# Shaping a minibinder for 6-carboxy-5,6,7,8-tetrahydropterin synthase

A loop histidine, approached by two binder helices at once, marks this site on 6-carboxy-5,6,7,8-tetrahydropterin synthase. Every complex here is modelled, and every binding outcome is a prediction rather than a measurement.

Target: MFEIPKELKVPTGESLVYCPRRVMVSKEFTFDAAHHLFNYDGKCKALHGHTYRLQIAVSGLLDDRGMAVDFGDLKQIYKKHLEPSLDHHYLNESLPYMNTTAENMVYWIFKQVAQHLPKEREIRVEYIRLYETPTSFAEFRREWELDD

Starting binder, 71 residues: NRPETGVEVAEVINALMREYKDDGDFDELEEILFEIVEEYKAGGGDPEDYENLRSFVKQAMRSMRERRAAQ

Here is the predicted structure of the unmutated complex.
Amino acid sequence: MFEIPKELKVPTGESLVYCPRRVMVSKEFTFDAAHHLFNYDGKCKALHGHTYRLQIAVSGLLDDRGMAVDFGDLKQIYKKHLEPSLDHHYLNESLPYMNTTAENMVYWIFKQVAQHLPKEREIRVEYIRLYETPTSFAEFRREWELDD
Amino acid sequence: NRPETGVEVAEVINALMREYKDDGDFDELEEILFEIVEEYKAGGGDPEDYENLRSFVKQAMRSMRERRAAQ
């Protein structure tokens, strides 16, 4: 007769929310895109293509399952609202009118994610980081949107 | 007819990548894309745009294969 392992304590109700504080979660996405940059006199620089790494960091208080934001929801925000303009696109046409620097792109992405996040449990975007190369990134942080 | 610009070639490349990314044959795609890039060069395309397009194809195909492998 095999002994059954000792009963595992099953968390219920309030015990599912162990942490009473704000927690940040992050998810990374990869996309490939082409673009031109424009110099001072409006002339196009050479065509460039990059594999970008995009980090979306959001925070909030935990729900009754112990989650700040479901990673699947971050994936759906990306797939519905970002990917159709980013992955395998010519950014100068697929994005709003801008010089498509990583700096301008992270701000646009920040605004898109902020617009589509759930409006509950003080959920908010903490930062967007966009790697244009493995060693070079631009980042926009929530506190800079709130600075005046 | 006038030669294609680097932008026009990049848009064709991106459109093909979008067509193939979910369930397309990446070996077939890569062959088509490098053929397009070489035709751009042979047709008198800008040498710097040629090198950048070729580099982009290499980068993007690696990225697409890694993403599919992670599914």

That histidine is target H88. Binder helix 1 runs along it and its neighbours H89 and Y90, while helix 3 stretches from target A46 and L47 to the strand carrying T30 and D32. Each trial makes one or more swaps in the current lead, the best binder so far.

## Trial 1: R67->L

Problem: With R67->L in helix 3, is the modelled complex more or less stable?

Solution: Far less stable. Arginine forms salt bridges with target D32 and D87 and a hydrogen bond to the T30 backbone. Leucine can do neither, which may explain why the binder can no longer be placed reliably.

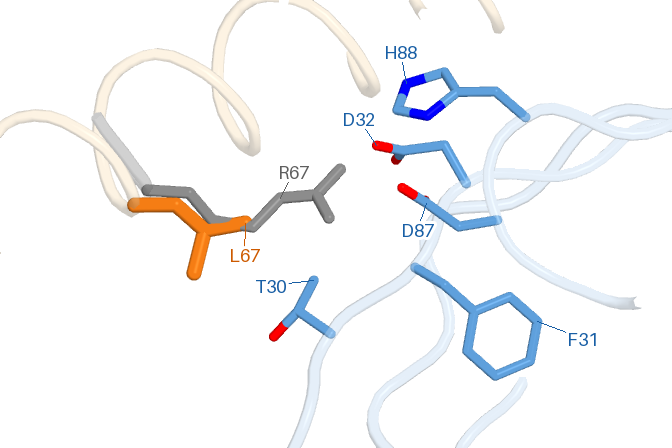
R67->L near target T30, D32 and D87, with the old side chain gray, the new one orange and target residues blue. Here and below, any dashes link polar atoms that lie close in one sampled model; the discussion ignores those that don't recur across predictions.

## Trial 2: A10->Y

Problem: Is A10->Y in helix 1 predicted to engage the target more strongly?

Solution: No, less strongly. Alanine rests against target L47. Tyrosine also reaches A34, but binder L53 loses its hold on L47, suggesting that the ring crowds this patch.

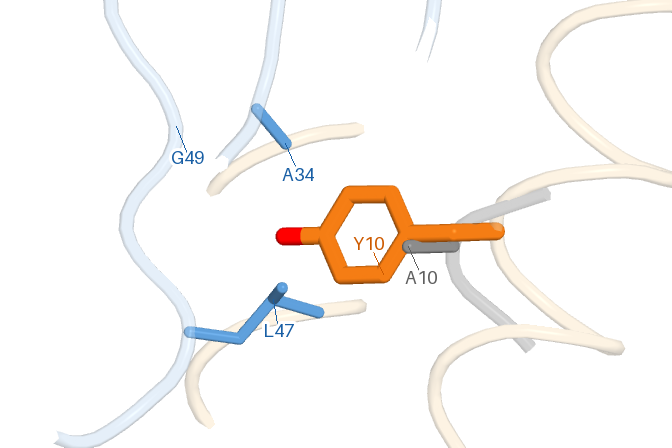
A10->Y beside target A34, L47 and G49.

## Trial 3: L53->F

Problem: If we introduce L53->F in helix 3, does predicted binding go down?

Solution: No, it holds steady. Either hydrophobic side chain covers target L47. Helix 1 trades contacts with target H36 and L47 for more with Y90, apparently an even exchange. The current lead keeps leucine.

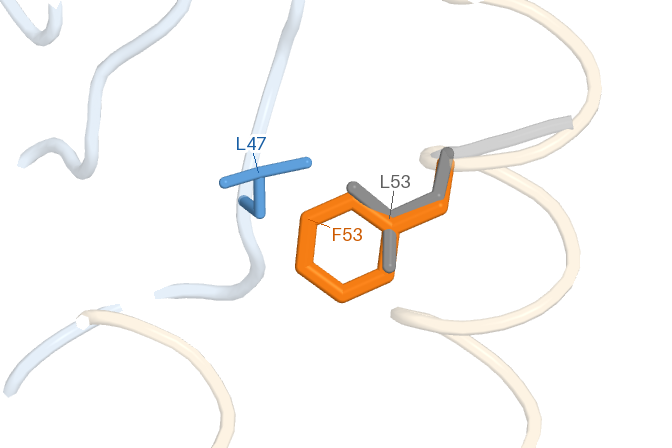
L53->F beside target L47.

## Trial 4: N14->L

Problem: Does N14->L in helix 1 leave predicted binding unchanged?

Solution: No, it rises greatly. Asparagine touches target H88 and H89 and hydrogen-bonds to the H89 backbone. Leucine gives up the bond but extends the contact to Y90, while binder E11 and K21 settle against Y90 and H88 respectively. These rings seem to suit a medium-sized nonpolar partner. This becomes the current lead.

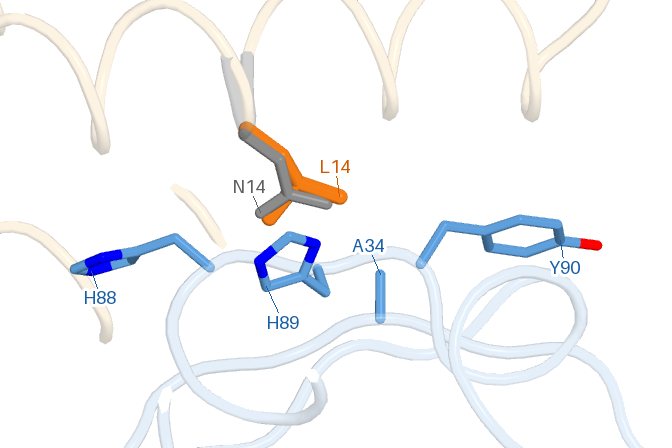
N14->L among target A34, H88, H89 and Y90.

## Trial 5: D49->E

Problem: After D49->E in helix 3, is binding expected to fall?

Solution: No, it goes up instead. Aspartate only grazes target A46 and L47. Glutamate lies against both and hydrogen-bonds to the L47 backbone, and binder N52 now meets target H48. The charge is unchanged, so the extra reach probably matters. The swap is carried forward.

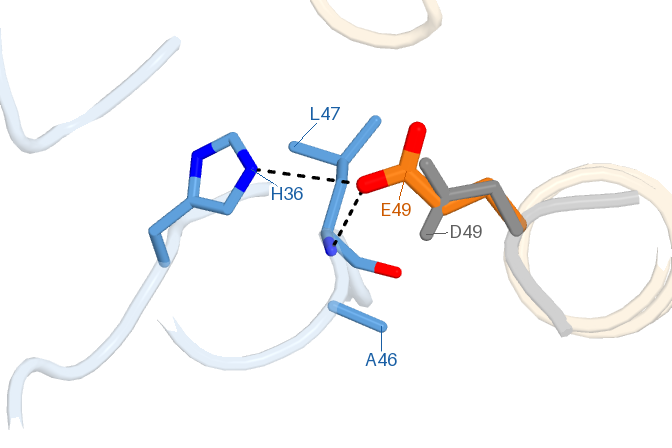
D49->E near target H36, A46 and L47.

## Trial 6: E11->I/L14->I/Q59->V

Problem: Would E11->I/L14->I/Q59->V make the modelled complex more or less stable?

Solution: Far less stable. In the current lead, E11 touches target Y90, L14 sits against H88 to Y90, and Q59 meets H50 and bonds to the T51 backbone. The variant has no dependable placement, so its contacts cannot identify a culprit. All three replacements branch near the backbone, which tends to disfavor helices.

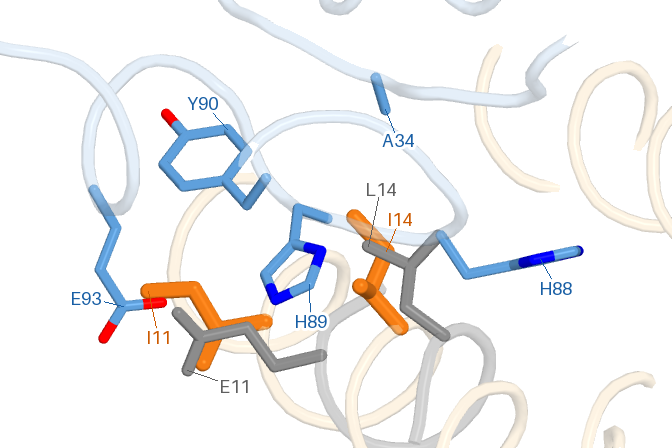
E11->I/L14->I near target H88, H89, Y90 and E93.

## Trial 7: K58->R

Problem: Will K58->R in helix 3 let the modelled binder engage more strongly?

Solution: No, about as strongly. Both residues are positive and neither stays in contact with the target. Lysine remains.

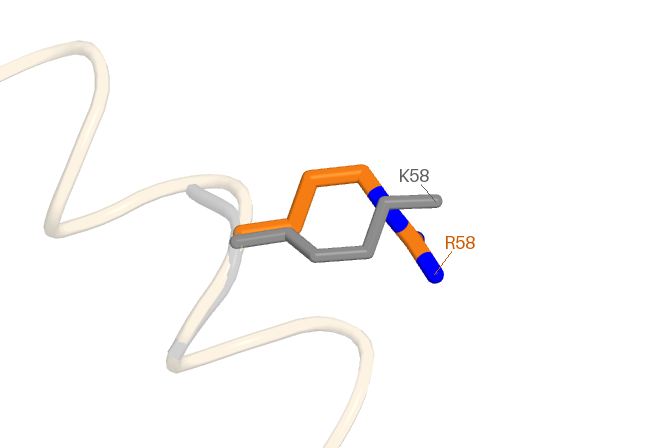
K58->R, with no target residue close enough to draw.

## Trial 8: L53->R

Problem: If we introduce L53->R, does predicted binding go down?

Solution: Yes, it drops sharply. Arginine only brushes target L47, where leucine fits closely, and binder K21, E49 and N52 also lose contacts. Since phenylalanine is tolerated here, the likely trouble is a charge facing a hydrophobic side chain.

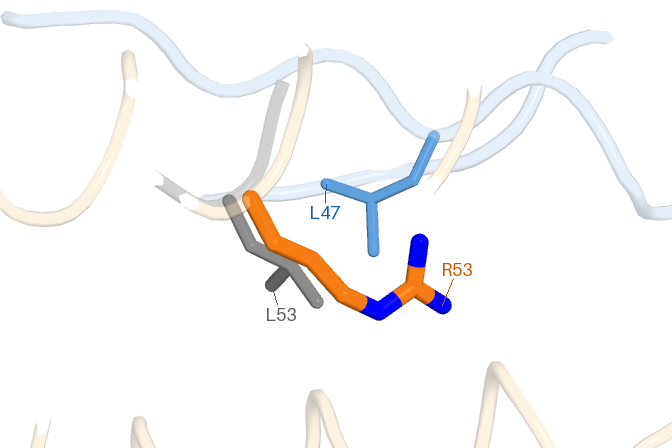
L53->R beside target L47.

## Trial 9: Q59->N/A60->M/M64->Q

Problem: Does Q59->N/A60->M/M64->Q in helix 3 leave predicted binding unchanged?

Solution: Yes, roughly unchanged. The shorter N59 loses target H50 and the T51 backbone bond. M60 keeps target D32 and adds H88, while Q64 replaces close packing against H88 with a hydrogen bond. Elsewhere, binder F56 gains target A34, and binder K21 loses its bridge to D87. Gains and losses may cancel, and the swaps are set aside.

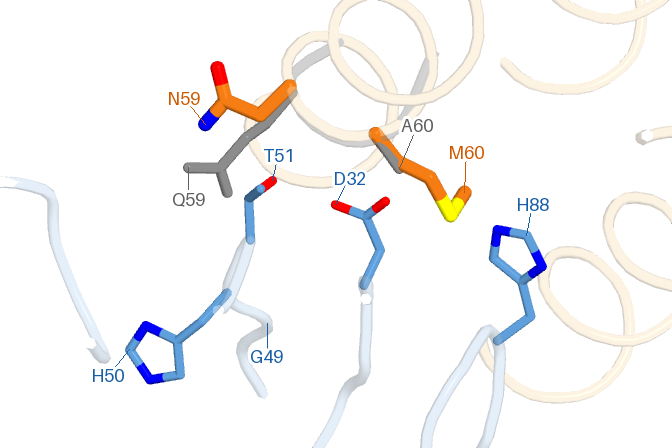
Q59->N/A60->M near target D32, H50, T51 and H88.

## Trial 10: A60->G

Problem: After A60->G, is binding expected to fall?

Solution: Yes, steeply. Alanine's methyl group rests on target D32, which glycine scarcely reaches. Binder Q59 and K21 also slip from target H50 and H88. Glycine probably both leaves a gap and loosens the helix.

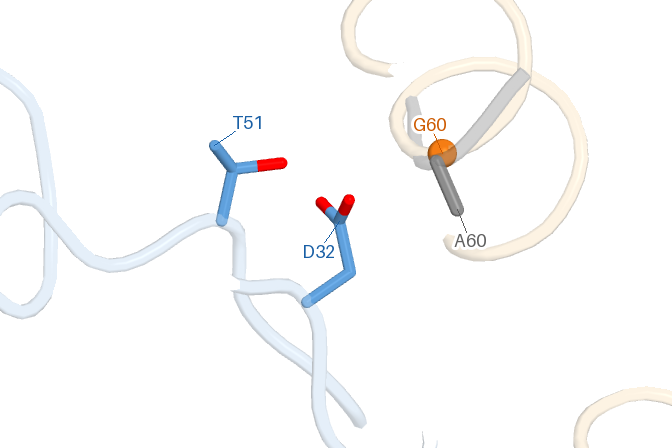
A60->G beside target D32 and T51.

## Trial 11: A10->I/E11->R/P47->R

Problem: With A10->I/E11->R/P47->R, is the modelled complex more or less stable?

Solution: More stable. Isoleucine keeps alanine's contact with target L47 and adds A34 and Y90. Binder E11 places a negative charge near target E93, whereas R11 forms a salt bridge with it. Binder position 47, in helix 3, has no lasting contact either way, and binder Q59 loses target H50. The helix 1 swaps are plausible contributors, but none is tested alone. All three enter the current lead.

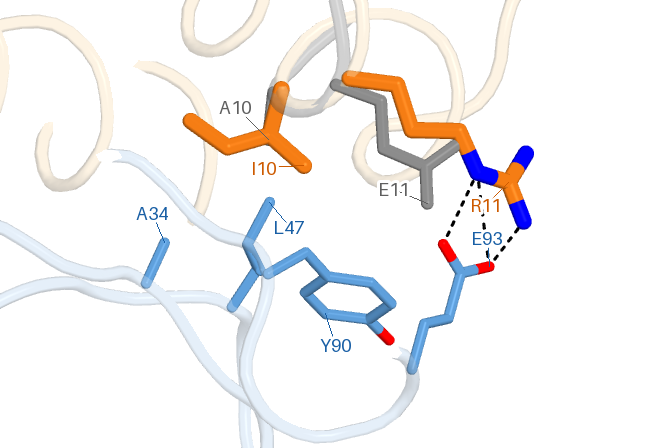
A10->I/E11->R near target A34, L47, Y90 and E93.

## Trial 12: D22->E

Problem: Is D22->E predicted to make the binder engage more strongly?

Solution: No, about as strongly. Neither acid keeps hold of the target from this binder loop, so added length seems to offer nothing. Aspartate stays.

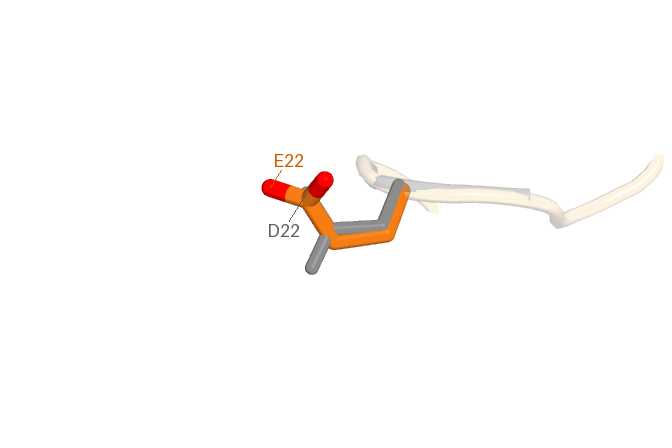
D22->E, with no target residue near enough to show.

## Trial 13: E49->Y

Problem: If we introduce E49->Y, does predicted binding go down?

Solution: Yes, it drops. Tyrosine leans on target H36 and L47 but gives up A46 and the L47 backbone bond. Binder E48 and N52 also lose contacts with target A46 and H48. New contacts from binder F56 and Q59 apparently fail to compensate.

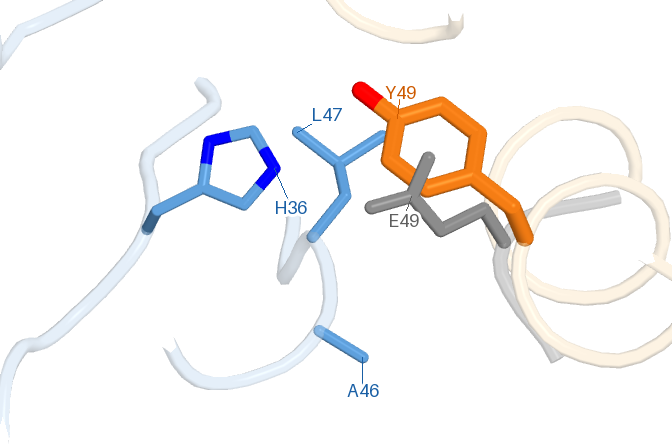
E49->Y near target H36, A46 and L47.

## Trial 14: E4->K/L14->A/M17->F

Problem: Does E4->K/L14->A/M17->F leave predicted binding unchanged?

Solution: No, binding goes down. Binder loop position 4 makes no lasting contact, and F17 meets target H88 as methionine does. A14 loses target Y90 and hardly reaches H88 and H89, while binder R18 and K21 no longer press against H88. Shrinking L14 is the likeliest cause, though it is not isolated.

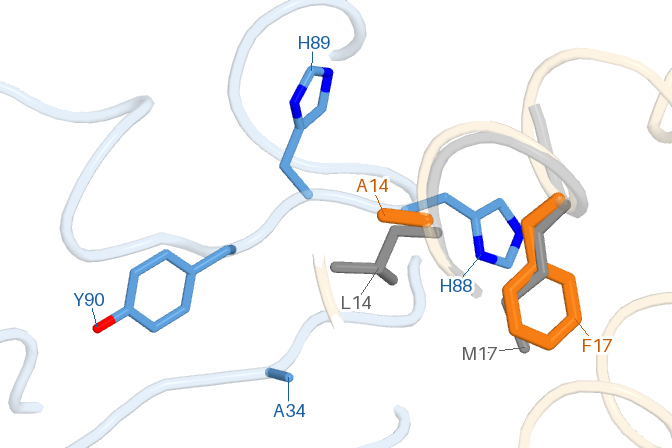
L14->A/M17->F near target A34, H88, H89 and Y90.

## Trial 15: E49->R

Problem: After E49->R, is binding expected to fall?

Solution: Yes, it falls. Arginine keeps none of glutamate's contacts with target A46 and L47. Of the residues tried here, only glutamate bonds to the L47 backbone, suggesting a need for a hydrogen-bond acceptor of suitable length.

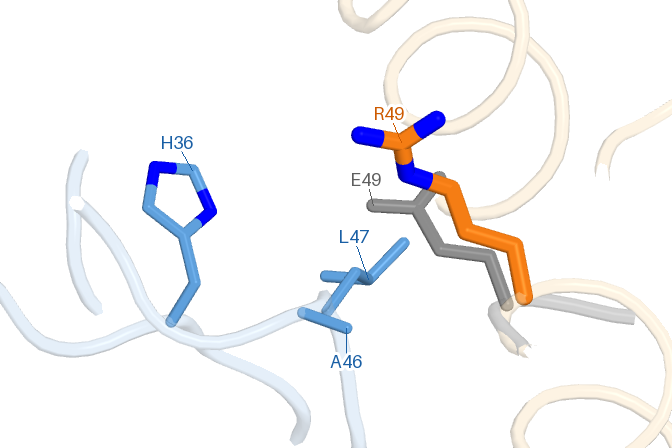
E49->R near target H36, A46 and L47.

## Trial 16: R18->Y

Problem: Would R18->Y in helix 1 make the modelled complex more or less stable?

Solution: Less stable. Arginine lies along target H88 and H89 and bonds to the H88 backbone, whereas tyrosine merely skims H88. Binder K21 also loses its salt bridges to target E83 and D87, so R18 may help seat this end of the helix.

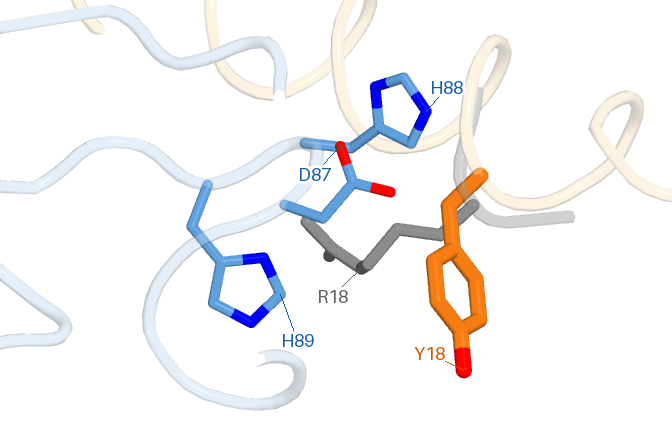
R18->Y beside target D87, H88 and H89.

## Trial 17: M17->Q/R18->F/L53->F

Problem: Will M17->Q/R18->F/L53->F let the modelled binder engage more strongly?

Solution: No, far less strongly. Q17 stays against target H88 and adds a hydrogen bond, but F18 loses H89 and the H88 backbone bond. F53 still covers target L47, yet binder I10 leaves L47 and Y90. Phenylalanine at 53, tolerated alongside A10, may crowd the larger I10, though the swaps' effects cannot be separated.

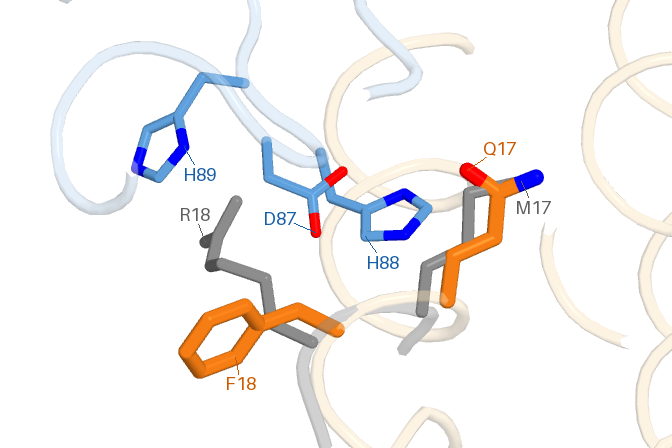
M17->Q/R18->F beside target D87, H88 and H89.

## Trial 18: L14->Y

Problem: If we introduce L14->Y, does predicted binding go down?

Solution: Yes, it drops sharply. Tyrosine keeps target H88 and H89, reaches A33 and A34, and bonds to the A34 backbone. However, it loses Y90, and binder K21 and N52 part from target H88 and H48. The contacts alone do not explain so large a fall; the ring may be too bulky for leucine's space.

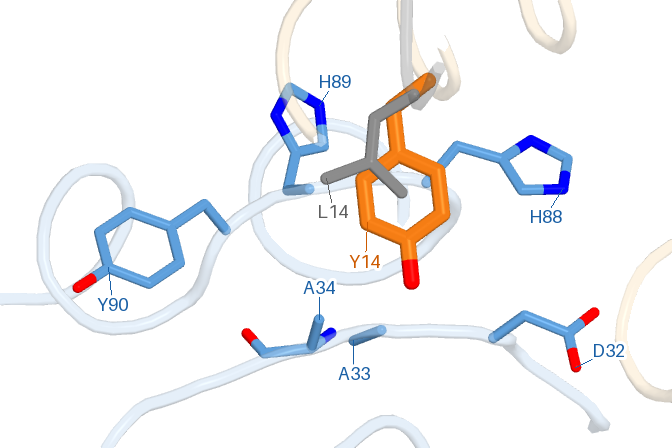
L14->Y among target A33, A34, H88, H89 and Y90.

## Trial 19: K21->A/N52->R/R67->H

Problem: Does K21->A/N52->R/R67->H leave predicted binding unchanged?

Solution: No, it falls greatly. A21 loses lysine's bridges to target E83 and D87, and H67 loses arginine's bridges to D32 and D87, only grazing T30. R52 keeps the bond to the target L47 backbone while shifting from H48 to A46 and L47. Lost charge pairing is the probable cause, consistent with R67->L, although no swap is isolated here.

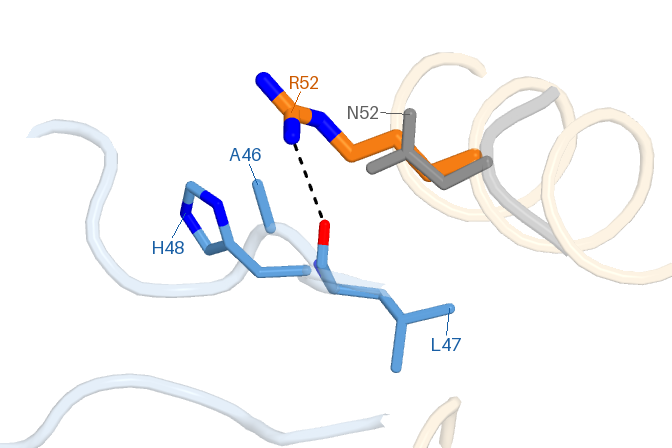
N52->R near target A46, L47 and H48.

## The resulting binder

The best design comes from trial 11 and carries A10->I/E11->R/N14->L/P47->R/D49->E. It is predicted to bind far better than the start, with a confidently modelled interface.

Final binder: NRPETGVEVIRVILALMREYKDDGDFDELEEILFEIVEEYKAGGGDREEYENLRSFVKQAMRSMRERRAAQ

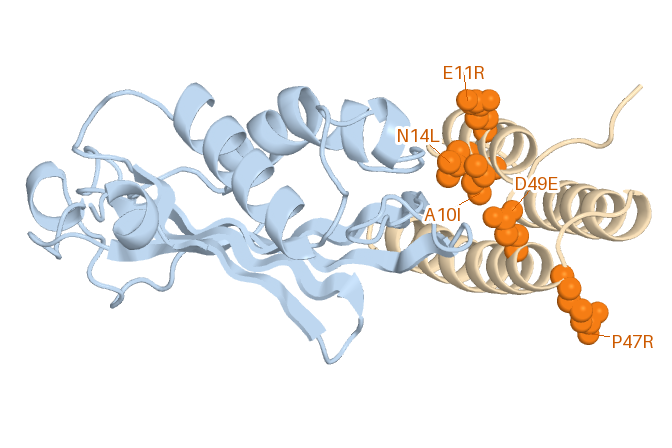
The final complex, with the target pale blue, the binder pale orange and side chains that differ from the start as orange spheres.

## What this target wants

The predictions favor a closely fitted nonpolar centre: leucine at binder position 14 against target H88, H89 and Y90, leucine at 53 over target L47, and alanine rather than glycine at 60 against target D32. Isoleucine at 10 also fits, though its support comes from a combined swap.

Around that centre, they favor polar side chains with suitable reach and charge. Binder E49 and R18 bond to the backbones of target L47 and H88. Binder R67 pairs with target D32 and D87, and, on less direct evidence, binder K21 and R11 complement target E83, D87 and E93.

They disfavor tyrosine at binder positions 10, 14, 18 and 49, arginine at 49 or 53, and removing the positive charge at 67. Conservative swaps away from the interface, at 22 and 58, make little predicted difference.